# Mutating a helical minibinder against an archaeal DUF192 protein

The starting design was a 74-residue minibinder that laid its second helix across the target, with the first and third helices adding contacts. The target was a DUF192 domain-containing protein from a Candidatus Pacearchaeota archaeon.

Target sequence: MVIFKFRHKSAEFSLNVFECKTILQKASGLMFRRKSGSLLFHFKKYTREPIHSFFCVPFLAIWFCDEKIVDFRYVKPWQLSVRSRKKFNKLLEIPNTDEKFAFFLDKFRKI

Starting binder: SIEDFAERMREPARAGAKANPKFGRKVLSAFRYFASSIKRYYEENKDEVDEEEEEDLEYLLSVLKELIQELARQ

Predicted structure:
């Protein structure tokens, strides 16, 4: 696990993440994981590929284009196609089983 | 492992086939979408997918095809 640092609204945040590198790790994501920490996905190309939450606990998705957050969503289980509004090359998934979930959910809520 | 992940997929397929048509349709939809997402990933990244990764993706797709066919017969 590594520490991932990012900014939002002039505040800096840090979070321990597991970097998903292998194809199995990227394809499976949070699927079938009853207790998981946060996952960070890197994509070599900018994409708008949707994500799904089949067999996943609820999680906060945060999409990045390089250093900049371009979208974020609270994702319920069993969602078919969840899309970022803009292209991204990084995705952070913070599951509700991560001890920092409540903190980030509070910071990334729509008012 | 990929074999362990495939086995985890088989469990909801069996449950959907046995007991609950509503759950079975839900699993069927999830597997169809998952197979589509794997295919899109491969097509968009095929120049960067190595031989081992290609074999893993093909294995996952073959398992999904089997489970989808099994659930669709319900």
């Amino acid at each position: 696990m590594v520490i991932f640092k990012f900014r939002h609204k002039s505040a800096e945040f840090s979070l321990n993440v597991f970097e998903c590198k292998t194809i199995l790790q990227k394809a499976s994501g949070l699927m079938f994981r009853r207790k998981s920490g946060s996952l960070l996905f890197h994509f070599k190309k900018y994409t708008r590929e949707p994500i799904h939450s089949f067999f996943c606990v609820p999680f906060l998705a945060i999409w990045f284009c390089d250093e900049k957050i371009v979208d974020f969503r609270y994702v319920k289980p069993w969602q078919l196609s969840v899309r970022s509004r803009k292209k991204f090359n990084k995705l952070l998934e913070i599951p509700n089983t991560d001890e920092k979930f409540a903190f980030f959910l509070d910071k990334f809520r729509k008012i | 492992s990929i074999e362990d992940f495939a086995e985890r997929m088989r469990e909801p397929a069996r449950a959907g086939a046995k007991a609950n048509p509503k759950f079975g349709r839900k699993v069927l939809s999830a597997f169809r979408y998952f197979a589509s997402s794997i295919k899109r990933y491969y097509e968009e990244n095929k120049d960067e997918v190595d031989e081992e990764e290609e074999e893993d993706l093909e294995y996952l797709l073959s398992v999904l095809k089997e489970l989808i066919q099994e659930l669709a017969r319900q």

Binder Phe5, Arg8 and Met9 gathered around target Phe32. Along helix 2, Ala30, Phe31 and Tyr33 covered the target's His52, Phe54 and Phe55, while Phe34 rested on target Ala27 and Met31. Binder Tyr41, Glu53 and Leu57 met target Ile23.

All structures and effects described here are a model's predictions, unverified by experiment. Each design was made from the best one so far, the baseline, and compared with it.

## F5L and Y33R

The design carrying F5L and Y33R ranked lower than the start. In helix 1, Leu5 kept target Phe32 but traded Ser28 and Met31 for Leu24. In helix 2, the new arginine stayed against target Phe54 and Leu80 but lost His52. Either loss of aromatic packing could have been responsible.

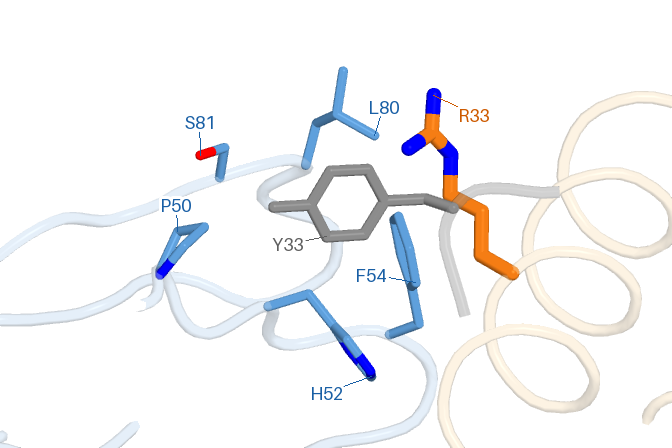
Y33R beside target His52, Phe54 and Leu80, with the old side chain in gray, the new one in orange and target residues in blue. Dashes in these pictures mark polar contacts in a single prediction; the text follows the consensus of the predictions, so the two can differ.

## A30T and Y33F

Together, A30T and Y33F were predicted to be deleterious. Thr30 held target Phe54, but both it and binder Phe31 lost target Phe55. Phe33 left target Phe54 and picked up Pro50 and Ser81. A branched residue at position 30 may sit poorly against this aromatic patch, though the missing tyrosine hydroxyl could also have mattered.

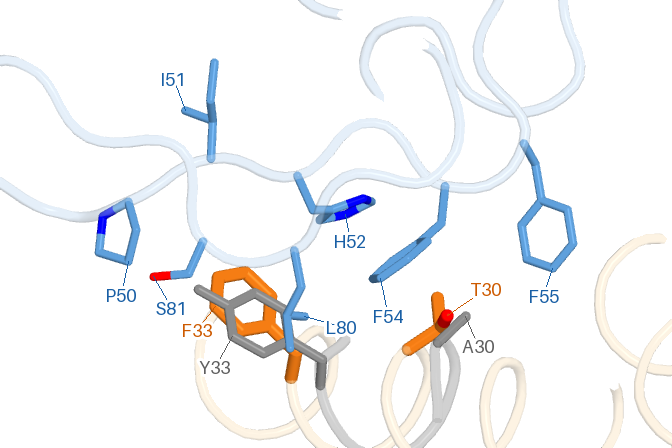
Y33F and A30T with target Pro50, His52, Phe54, Phe55 and Leu80.

## F5D, F23W, E48D and L57R

With F5D, F23W, E48D and L57R, the binder was far less likely to bind, by the model. It could not be placed reliably, so only the old contacts offer clues. Phe5 had lain against target Ser28, Met31 and Phe32, and Leu57 against target Ile23. Putting charges on these largely nonpolar surfaces was probably costly.

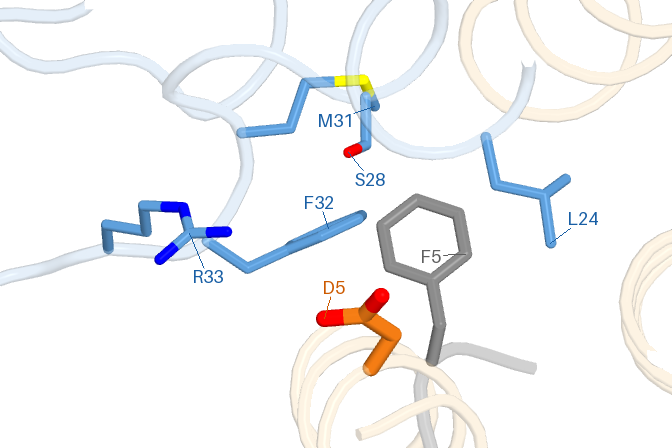
F5D with target Leu24, Ser28, Met31 and Phe32.

## E48K

E48K was predicted to be neutral, and the start remained the baseline. Glu48, at the end of helix 2, had touched target Lys44, and the lysine put a like charge there. Binder Tyr41 gained target Lys26 and Ala27 while helix 1 lost some packing, so the changes may have offset one another.

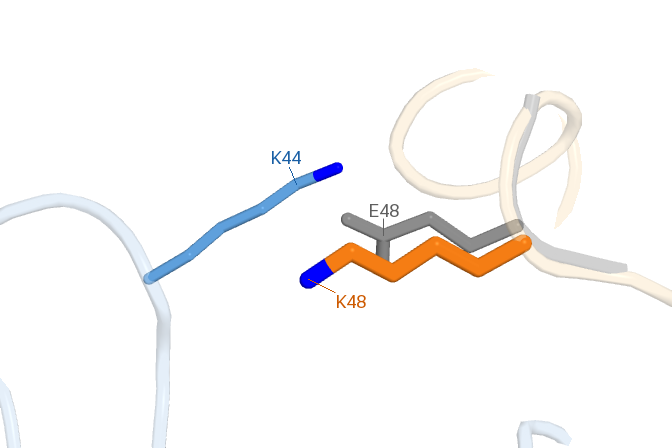
E48K near target Lys44, with the old binder laid onto the new pose.

## A30I and L57I

A30I with L57I came out behind in the prediction. Ile30 reached target Trp78 but gave up Phe55, which binder Phe31 also lost. Ile57 kept target Ile23 and added Leu24. Threonine at position 30 had accompanied the same loss of Phe55, suggesting that alanine's small size lets helix 2 lie close, although neither substitution was tested alone.

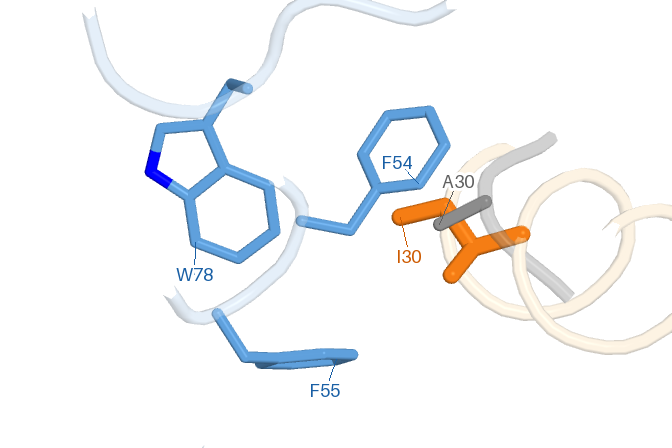
A30I among target Phe54, Phe55 and Trp78.

## D56H and L57D

The D56H and L57D design was expected to be a much weaker binder, and no dependable pose emerged. In helix 3, Asp56 had made no consistent target contact, whereas Leu57 had covered target Ile23. As with the earlier arginine, the likeliest difficulty was stripping water from a charge at position 57 without offering it a partner.

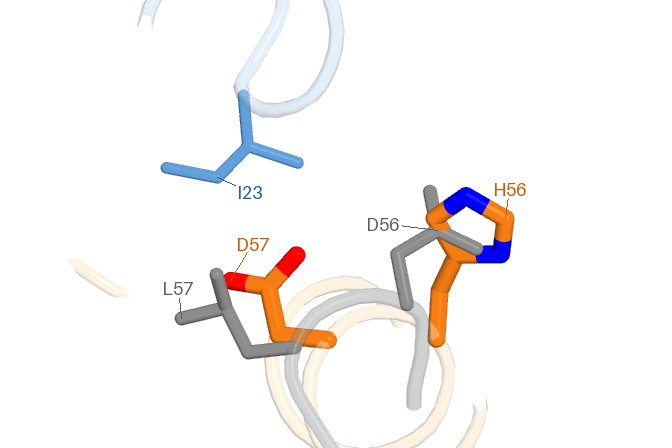
L57D and D56H near target Ile23, with the variant laid onto the earlier design's pose.

## N45D

N45D ranked far higher and became the baseline. Asn45 had no lasting contact with the target, but the aspartate formed salt bridges with target Lys26 and Lys44 and leaned on Ile23. Elsewhere, binder Phe34 and Tyr41 gained packing while Ile2, Phe5 and Tyr33 lost some. Aspartate is nearly the same shape as asparagine, so the benefit most plausibly came from placing a negative charge between the lysines.

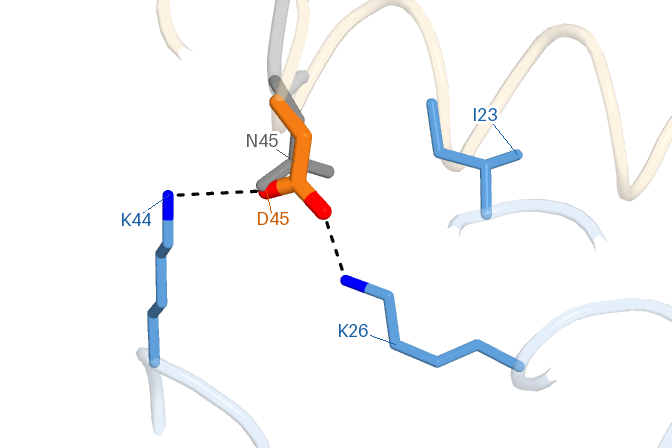
N45D with target Ile23, Lys26 and Lys44, the old binder laid onto the new pose.

## F31I and E53S

Adding F31I and E53S was predicted to be deleterious. Phe31 had rested on target Phe55, and in this baseline Glu53 touched target Thr22 and hydrogen-bonded to the backbone of Ile23. Neither replacement kept a steady hold on the target, presumably because both lacked the reach.

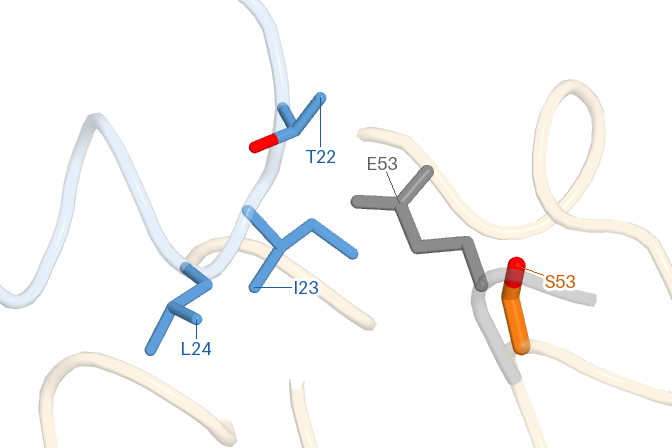
E53S beside target Thr22, Ile23 and Leu24.

## Y33F, F34M, D45H and E53R

The combination of Y33F, F34M, D45H and E53R fell far behind in the prediction, with no trustworthy pose. It removed the carboxylate bridging target Lys26 and Lys44, along with the one bonded to the target's Ile23 backbone. Those losses seem a likely cause, but the side chains facing target His52 and Met31 changed too.

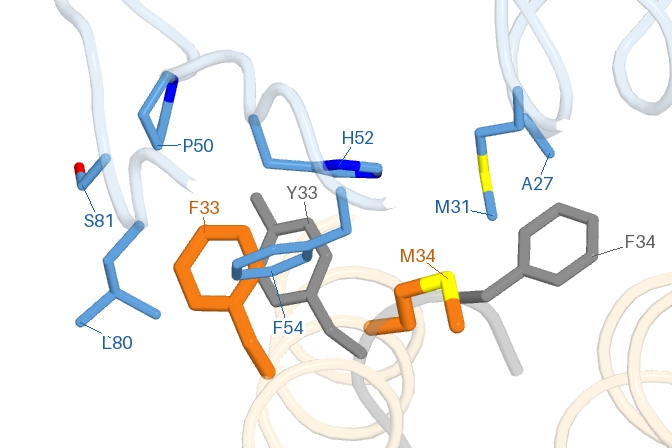
F34M and Y33F with target Ala27, Met31, His52 and Phe54.

## F34V

On its own, F34V made the design less likely to bind, by the model. From the middle of helix 2, Phe34 had spanned target Ala27, Ser28 and Met31, whereas valine reached only Met31. The target's small alanine and serine leave room that a broad ring apparently fills better than a short, branched side chain.

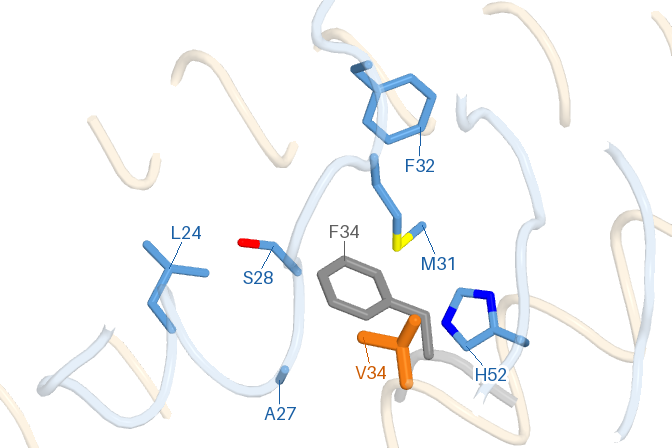
F34V facing target Ala27, Ser28, Met31 and Phe32.

## M9S and R40N

M9S and R40N gave what was expected to be a weaker binder. Ser9 only grazed target Phe32, where methionine had packed, and Asn40 lost the arginine's salt bridge to target Glu49. A hydrophobic contact and a charge pair went together, so their costs could not be separated.

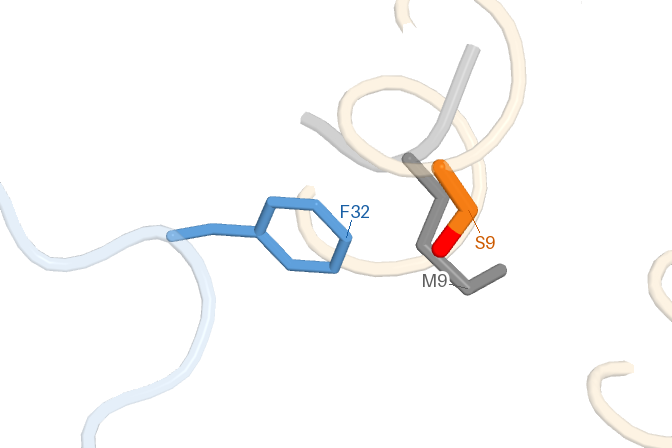
M9S next to target Phe32.

## K26M, Y33R, I38V and L60I

K26M, Y33R, I38V and L60I came out ahead in the prediction, and all were carried forward. Met26 lay on target Trp78 as the lysine had, but without a charge. Binder Arg33 kept target His52 and Phe54 and added a hydrogen bond to the Leu80 backbone. Ile60 settled onto target Leu24, which leucine had only brushed, while position 38 stayed marginal.

No single mutation can take the credit. Y33R had ranked lower alongside F5L, where it lost target His52, so its value may depend on its surroundings.

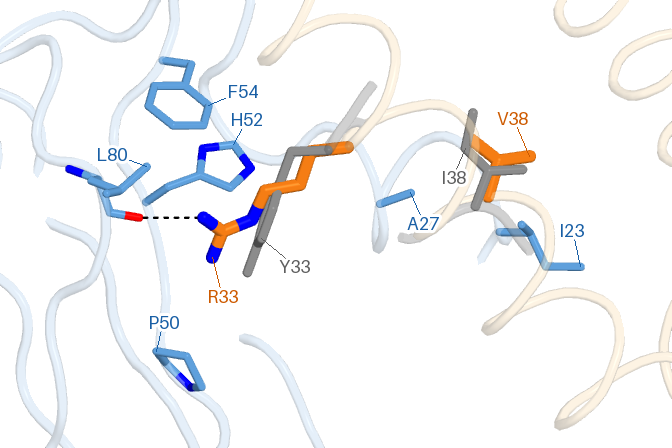
Y33R and I38V with target Ile23, Ala27, His52, Phe54 and Leu80.

## S37T and V38E

S37T with V38E ranked far lower than the new baseline, and its placement was uncertain. Ser37 had only skimmed target Ala27, and Val38 target Ile23 and Ala27, so lost contacts explain little. Glutamate may have introduced a charge into a nonpolar space, disturbing either the interface or the binder's own core.

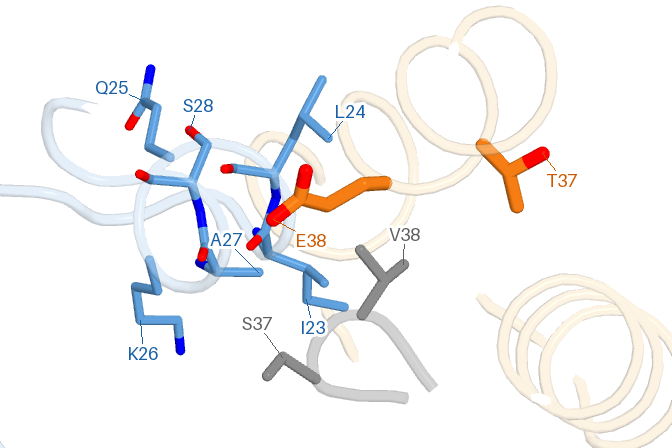
V38E and S37T near target Ile23 and Ala27, with the variant laid onto the earlier design's pose.

## R8A and S37D

The pair R8A and S37D came out level in the prediction and was not kept. Ala8 still touched target Phe32 but lost the hydrogen bond to its backbone. It also removed a positive charge near the target's Arg33, perhaps in compensation. Asp37 made only glancing contact with target Ala27 and His52.

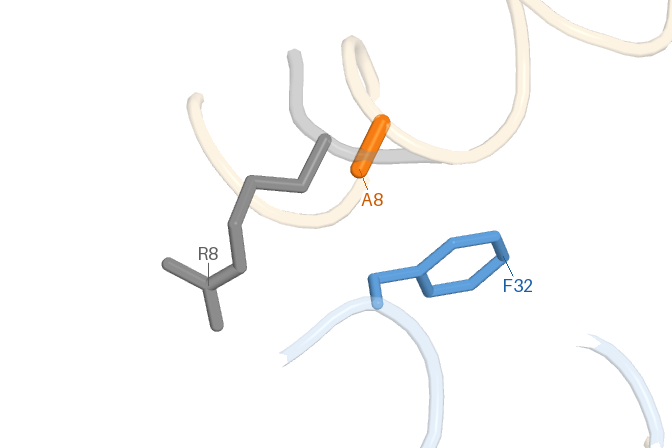
R8A beside target Phe32.

## F31S and R40I

F31S and R40I were predicted to be strongly deleterious. Phe31 had engaged both target Phe32 and Phe55, and serine held neither. Ile40 touched target Glu49 but could not replace the salt bridge. Binder Pro12, Ala30 and Phe34 also lost contacts with those target rings, suggesting that Phe31 supports a wider hydrophobic cluster.

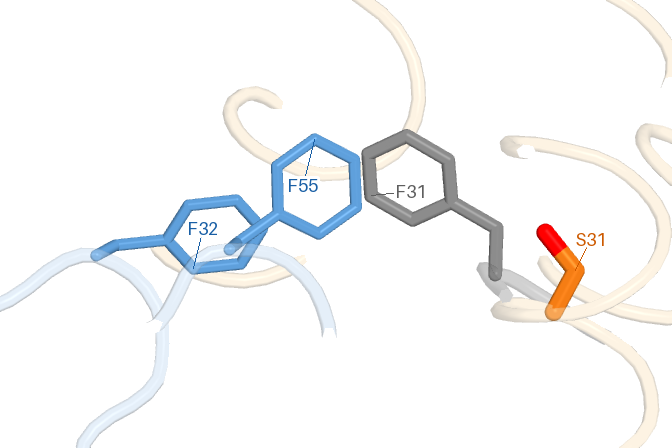
F31S with target Phe32 and Phe55.

## R8Q

R8Q ranked about the same as the baseline, which stayed in place. Glutamine preserved both the packing on target Phe32 and the hydrogen bond to its backbone, without a charge near target Arg33. Taken with the alanine design, this suggested that position 8 is fairly permissive.

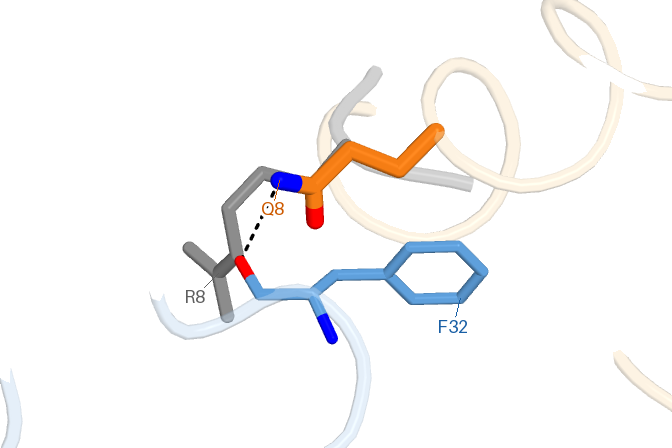
R8Q beside target Phe32.

## V27N, S37R, E48K and E53F

By the model, V27N, S37R, E48K and E53F left the design far less likely to bind. No convincing pose was found. Val27 had packed against target Phe55, Glu48 by now paired with target Lys44, and Glu53 had bonded to the target's Ile23 backbone. Each replacement was ill suited to the old role, and arginine added bulk near target Ala27, so several effects may have accumulated.

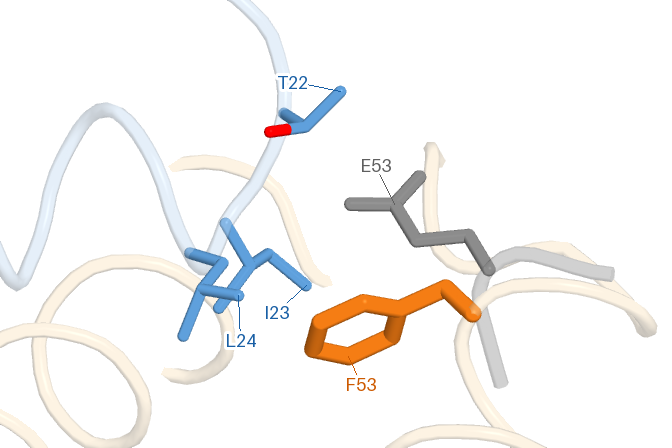
E53F near target Thr22, Ile23 and Leu24, with the variant laid onto the earlier design's pose.

## S37D and Y41V

S37D with Y41V was predicted to be beneficial, and both were kept. Asp37 hydrogen-bonded to target His52, while Val41 retained the tyrosine's contacts with target Ile23, Lys26 and Ala27. S37D had brought neither this bond nor a gain alongside R8A. The smaller valine may have let the aspartate approach the histidine, or may have helped in its own right.

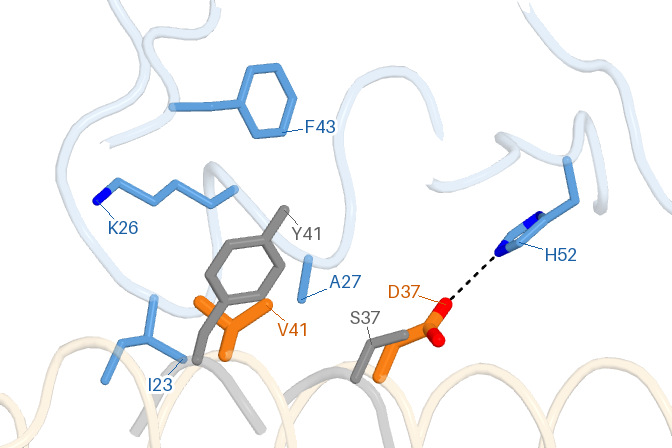
Y41V and S37D with target Ile23, Lys26, Ala27 and His52.

## What this target wants from a binder

That last design was the best overall and ranked far higher than the start, with a confidently predicted interface. It carried K26M, Y33R, S37D, I38V, Y41V, N45D and L60I.

Final binder: SIEDFAERMREPARAGAKANPKFGRMVLSAFRRFASDVKRVYEEDKDEVDEEEEEDLEYILSVLKELIQELARQ

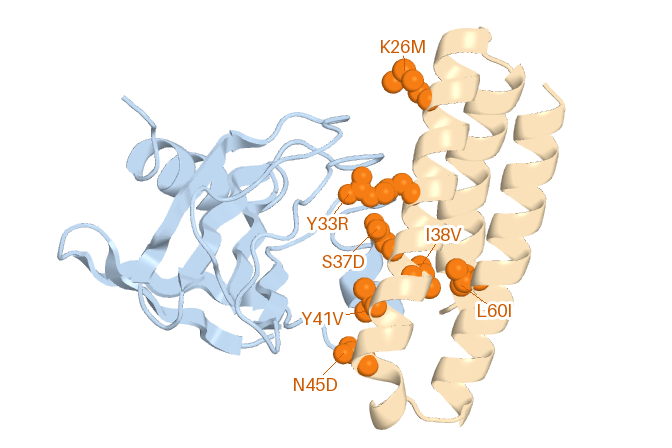
The final complex, with the target in pale blue, the binder in pale orange and side chains that differ from the start as orange spheres.

The predictions favor a hydrophobic center on helix 2, with Phe31 against target Phe32 and Phe55, Phe34 over target Ala27, Ser28 and Met31, and a small alanine at position 30. Binder Phe5, Met9, Met26 and Val27 extend the cover over the target's aromatic residues, while aliphatic side chains at 41, 57 and 60 suit target Ile23 and Leu24.

Around that center, they favor matched polar partners. The clearest is binder Asp45 between target Lys26 and Lys44, the only gain traced to a single mutation. Evidence from combined mutations supports binder Arg33 at the target's Leu80 backbone, Asp37 at target His52, Arg40 at target Glu49 and Glu53 at the target's Ile23 backbone. Position 8 appears to tolerate change.

The predictions disfavor shrinking Phe34 and, with the caveat that these changes came in combinations, replacing Phe31 with a smaller residue, branching at position 30, or putting a charge at binder positions 5, 38 or 57.